# A helical minibinder against a YubB ferredoxin-like domain

The surface that this binder covered was a patch of exposed aromatic side chains, supplied by strands and loops and bordered by charged residues and the target's N-terminus. The target was a YubB ferredoxin-like domain-containing protein from Bacteroidales, and the binder was a 64-residue helical miniprotein. All structures and binding outcomes here were computational judgments of a predicted interface, not measurements.

Target sequence: MPNWAFTSYVVTGEKKEVCDLYEKMKSLEERDGSLVKNAFGRTWLGNLVTLLGGSWEKVFCRGWWSNLRKDCDDGALRFDTESAWAELKDVRQFLQSKYPSLNIYFQSEEPGMAIYETNDGDGEYFPERIKVDHREDGDEYFETWEEVYEHVTGITGVCVSSYGELCAATKAYNKEHPENCIYFNEFKTVEE

Starting binder: MTEKERKEEIYREVVKMWKEAMKKAKNKRQAEMVDDLLRYLTQQVQAGNKTYEEAREAFEEILE

Helix 2 of the binder made most of the contacts. Its M33, L37 and Y40 gathered around target F40, its E32 and D36 formed salt bridges with target R62, and its R39 and Q43 reached target E82. Binder W18, D35 and L38 lay against target M1. Each design was compared with its parent sequence, the best one found up to that point.

## Helix 2 and its flanking helices

In this binder, M33N+R39Y+Y40F was predicted to leave binding about the same. N33 still touched target F40 but lost methionine's contact with target W56. Y39 stayed against target W4 and replaced the salt bridge to target E82 with a hydrogen bond, while the binder's new F40 kept tyrosine's contacts with target F40 and W64. Preserving these roles may have sufficed, although gains and losses could also have cancelled. The parent sequence was retained.

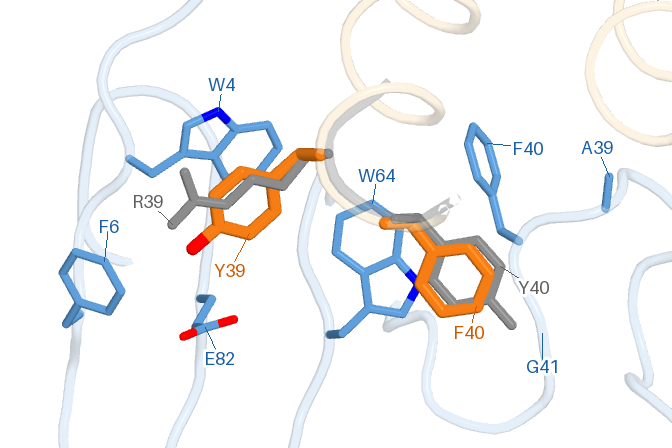
Binder Y40F and R39Y near target W4, F40, W64 and E82, with old side chains in gray, new ones in orange and target residues in blue. Dashes in these pictures mark polar contacts in a single prediction; the description keeps to bonds found in a majority of the models.

With E32Y+L37M+R39M, the binder was expected to bind far less avidly, and it could not be placed reliably on the target. The design removed the charges that had paired with target R62 and E82 and altered the leucine beside target A39 and F40. Any of these changes could have been responsible.

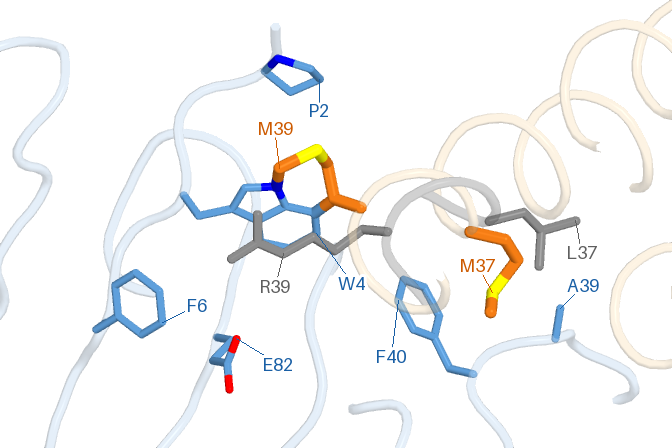
Binder R39M and L37M near target W4, A39, F40 and E82.

Here Y11W+Y40R lowered predicted binding sharply, leaving no trustworthy model of the complex. Binder Y11 had only grazed target M1, whereas Y40 had rested against target F40 and W64. A flexible, charged arginine was plausibly a poor substitute for that ring, but the larger residue at 11 may also have mattered.

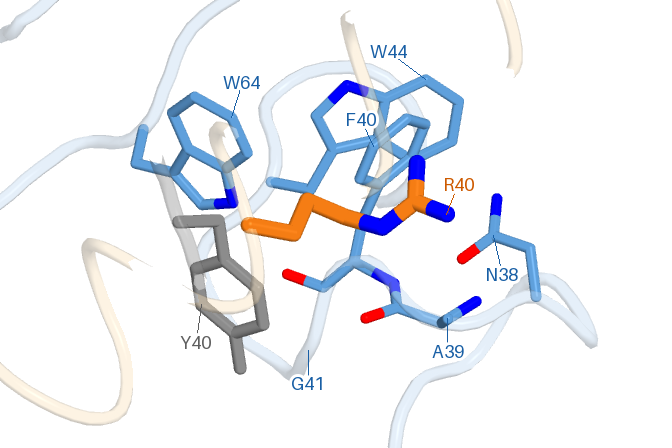
Binder Y40R, laid onto the parent's pose, near target F40 and W64.

The modelled interface after R29Y was plausibly much less stable, and the binder's position became uncertain. Binder R29 had made only slight contact with target W56 and E57. A positive charge near that glutamate may have helped, but such light contacts did not explain so large an effect.

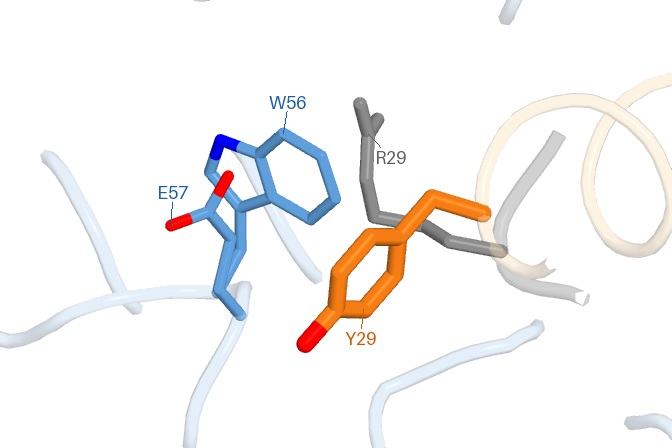
Binder R29Y near target W56 and E57.

The R39N+Y40F+A58G variant's predicted engagement with the target faded badly, with no dependable binding mode. Asparagine was uncharged and perhaps too short to reach target W4 and E82 as R39 had. Y40F had already appeared in a tolerated design, which directed suspicion toward R39N or toward A58G, at a position that skimmed target A39.

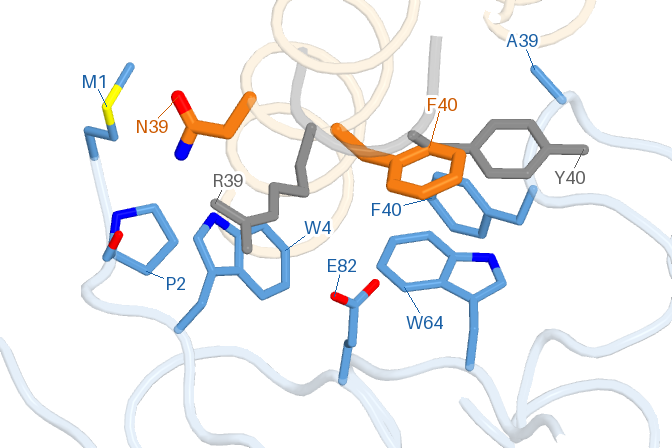
Binder R39N and Y40F near target W4, F40, W64 and E82.

There was reason to expect that L37V+E61R made binding much weaker, and again no convincing complex emerged. Valine is shorter than leucine and less suited to helices, so it may have filled the space by target A39 and F40 poorly. E61R also reversed a charge at the fringe of target N38 and A39, and the two effects could not be separated.

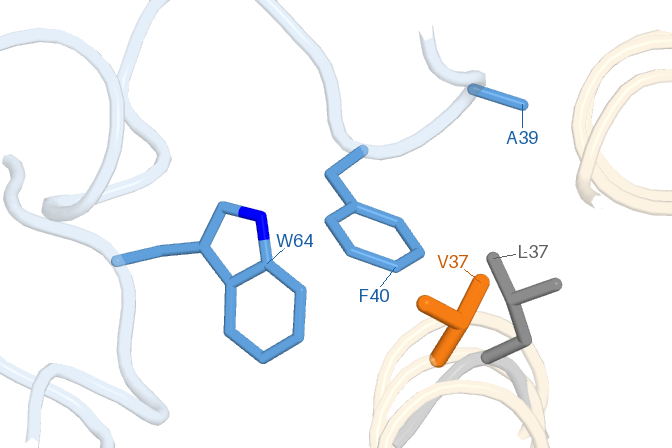
Binder L37V near target A39, F40 and W64.

## Around target W56, R62 and E82

In this binder, M33Q boosted predicted binding and was carried into the parent sequence. Glutamine kept the contact with target F40 and gave up the one with W56, while a salt bridge appeared elsewhere, between binder K4 and target E136. A polar side chain of about methionine's length may have suited this edge of the aromatic patch, though the local contacts alone did not account for the gain.

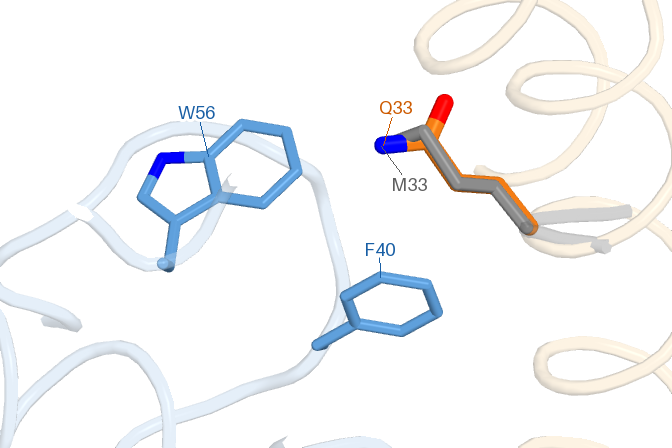
Binder M33Q near target F40 and W56.

With R39H+A58G, the modelled binder may well have bound more avidly, and both substitutions were kept. Histidine stayed against target W4 and made a hydrogen bond to target E82 in place of the salt bridge. G58, like alanine, only brushed target A39, and binder D35 gained a hydrogen bond to the backbone of target M1. A compact polar ring seemed a good match for neighbouring tryptophan and glutamate, but neither substitution was tested alone.

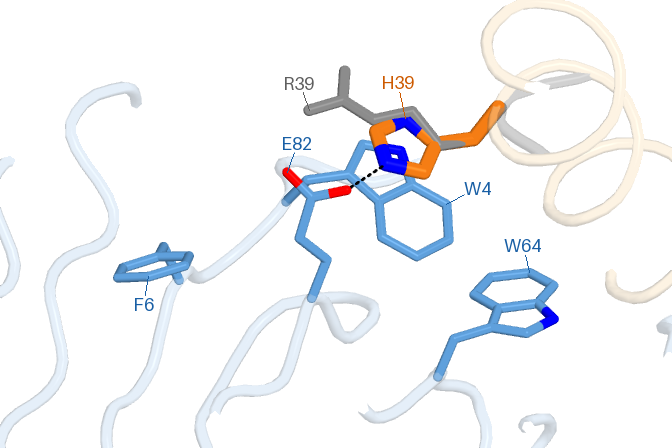
Binder R39H near target W4 and E82.

Here E32W lowered computed binding greatly. Glutamate had formed a salt bridge with target R62, whereas tryptophan lay against target F40, W56 and R62 without that charge pairing. The hydrogen bond from binder D35 to target M1 also disappeared. In this parent sequence, the broader contact apparently did not repay the polar losses.

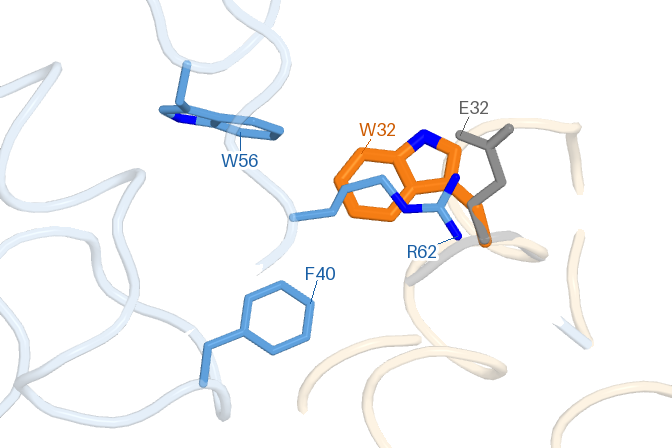
Binder E32W near target F40, W56 and R62.

The predicted interface after K26R+E32W+E61L was plausibly more stable, and this design became the parent sequence. W32 again touched target F40, W56 and R62. L61 took over glutamate's contacts with target N38 and A39, R26 stayed as free of the target as lysine had been, and binder Y40 gained a hydrogen bond to the backbone of target F40. Because E32W alone had fared badly, one or both companions evidently changed the balance. Leucine's nonpolar surface beside target A39 offered a possible, unproven explanation.

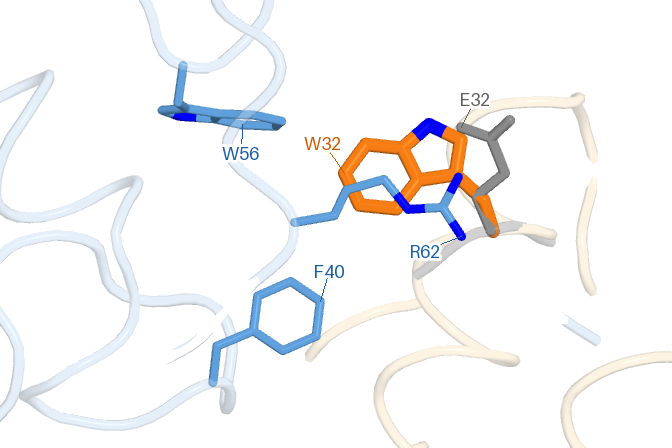
Binder E32W near target F40, W56 and R62.

The H39F variant's engagement with the target likely fell steeply in the prediction. In the parent sequence, H39 formed hydrogen bonds with both target W4 and E82. Phenylalanine touched the same residues but could not form those bonds. Together with the earlier tolerance of tyrosine, this suggested that a ring here needed a polar group to satisfy the glutamate.

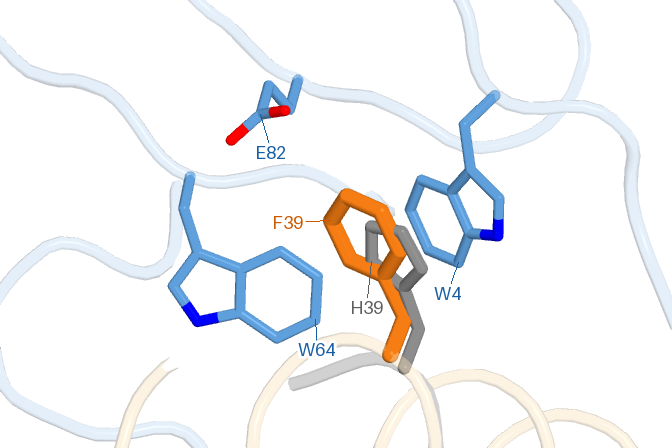
Binder H39F near target W4, W64 and E82.

## The target's F40 loop and the periphery

There was reason to expect that Q33V+L37E+I62L made binding far weaker, with the binder's placement unresolved. All three original binder residues had touched target F40. L37E brought a negative charge to a nonpolar contact, a likely cost, although the two changes in side-chain shape could have contributed.

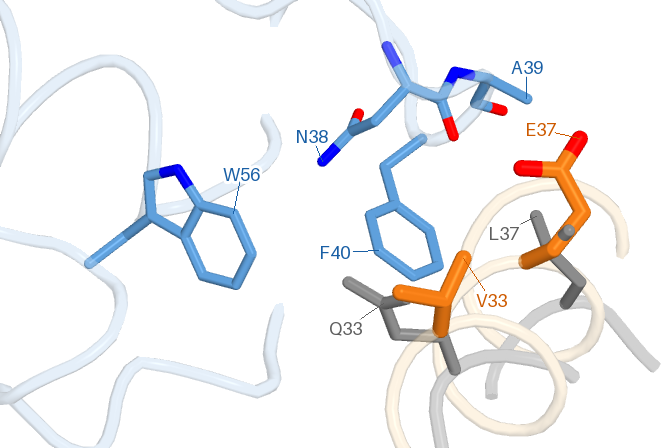
Binder Q33V and L37E, laid onto the parent's pose, near target A39, F40 and W56.

In this binder, R6F+Q43K reduced predicted binding. K43 replaced glutamine's hydrogen bond to target E82 with a salt bridge, but binder I62 lost contact with target F40. Neither residue at position 6 touched the target consistently. A new charge pair was thus no guarantee of a better design.

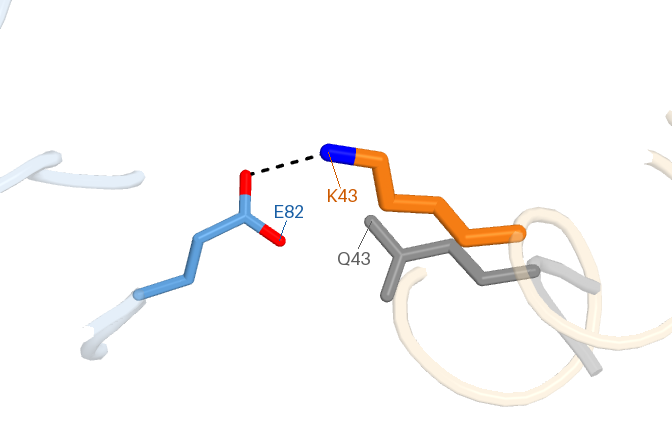
Binder Q43K beside target E82.

With K50M, the binder was predicted to bind less avidly. Neither side chain at this loop position made lasting contact with the target, yet the interface shifted. Binder Y40 gained contact with target G41 but lost its hydrogen bond to the F40 backbone, and binder R29 and I62 came away from target W56 and F40, respectively. The loop may have influenced how the helices sat.

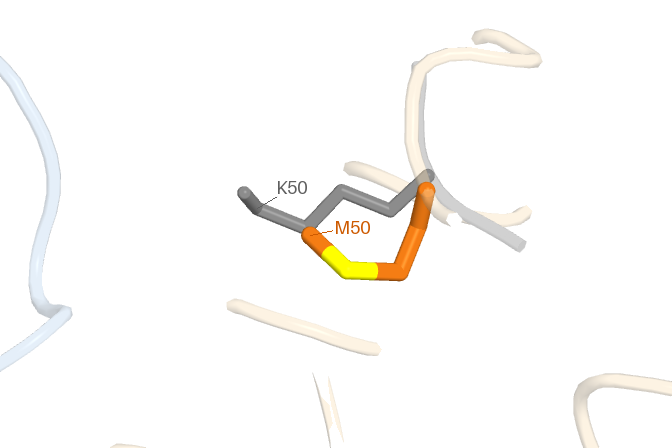
Binder K50M, with no target residue close enough to be drawn.

Here Y11P+L37P+L61Y lowered predicted binding drastically, and no reliable pose was found. Proline lacks the backbone NH that a helix needs, so the substitutions in helices 1 and 2 probably disrupted the fold. That obscured any effect of replacing binder L61 with tyrosine beside target N38 and A39.

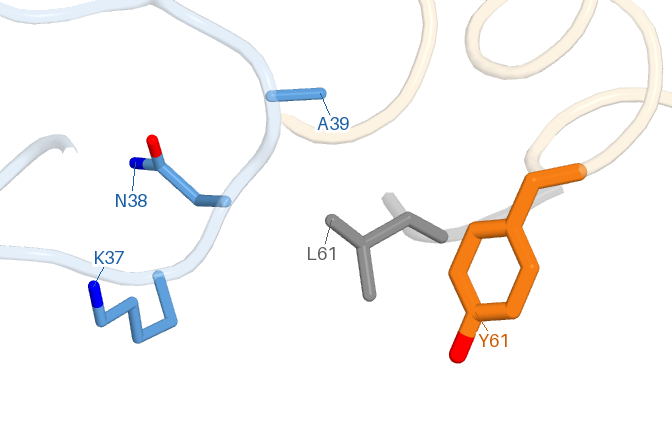
Binder L61Y, laid onto the parent's pose, near target K37, N38 and A39.

The computed interface after R6F alone was plausibly less stable. Position 6 had no persistent target contact before or after, so the contacts offered no explanation. The result did show that the earlier decline with R6F+Q43K could not simply be blamed on lysine.

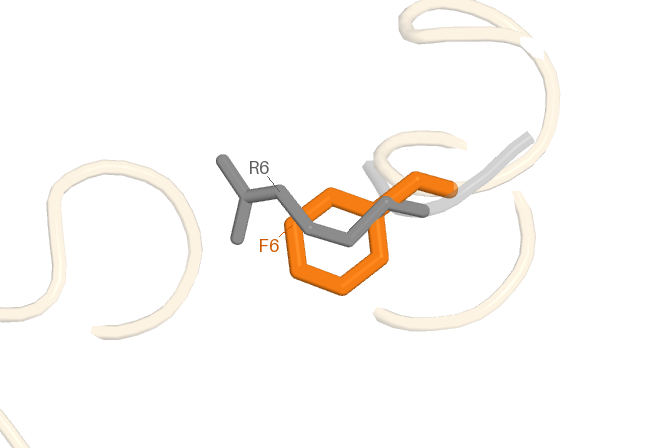
Binder R6F, with no target residue close enough to be drawn.

The Y40Q+G58E variant's predicted engagement with the target faded severely, and its binding mode was uncertain. Glutamine removed the ring that had met target F40 and W64, along with the tyrosine's hydrogen-bonding geometry. Glutamate added bulk and charge where glycine had just reached target A39. Either could have unsettled the interface.

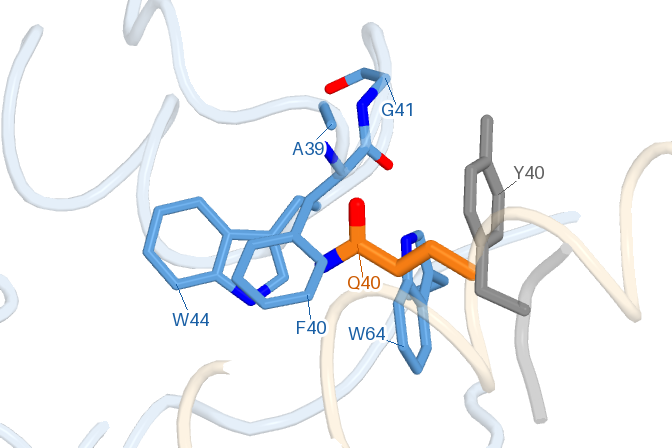
Binder Y40Q, laid onto the parent's pose, near target A39, F40 and W64.

## The interface as a whole

The best design carried K26R+E32W+M33Q+R39H+A58G+E61L. It was predicted to bind far better than the starting binder, with a confidently modelled interface.

Final binder: MTEKERKEEIYREVVKMWKEAMKKARNKRQAWQVDDLLHYLTQQVQAGNKTYEEAREGFELILE

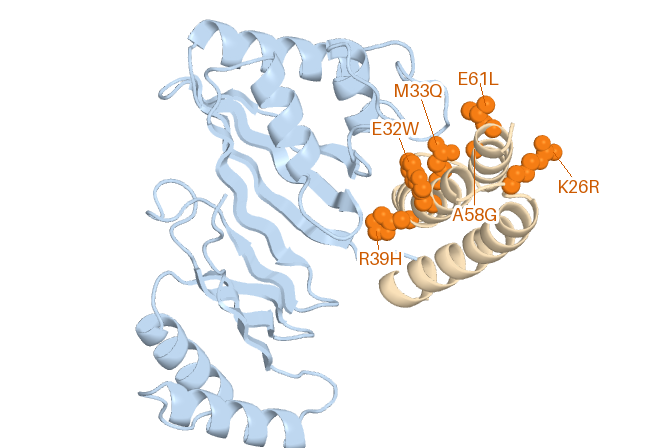
The whole final complex, with the target in pale blue, the binder in pale orange and side chains that differ from the start as orange spheres.

The predictions favored a binder that surrounded target F40, using glutamine at 33, leucine at 37, an aromatic ring at 40 and isoleucine at 62. Every design that replaced L37 or made position 40 nonaromatic fared badly, though always alongside other substitutions. At 39, they favored a side chain able both to lie against target W4 and to hydrogen-bond with E82, with histidine in the best design. Binder Q43 also bonded to E82, D36 paired with target R62, and W18, D35 and L38 covered the target's N-terminus.

At the edges, the predictions favored keeping binder R29 near target W56 and E57, and they supported W32 only in the company of R26 and L61. They argued against phenylalanine at 39, charge at 37 or 40, prolines within the helices, and hydrophobic replacements for binder R6 and K50, even though those two residues lay away from the target.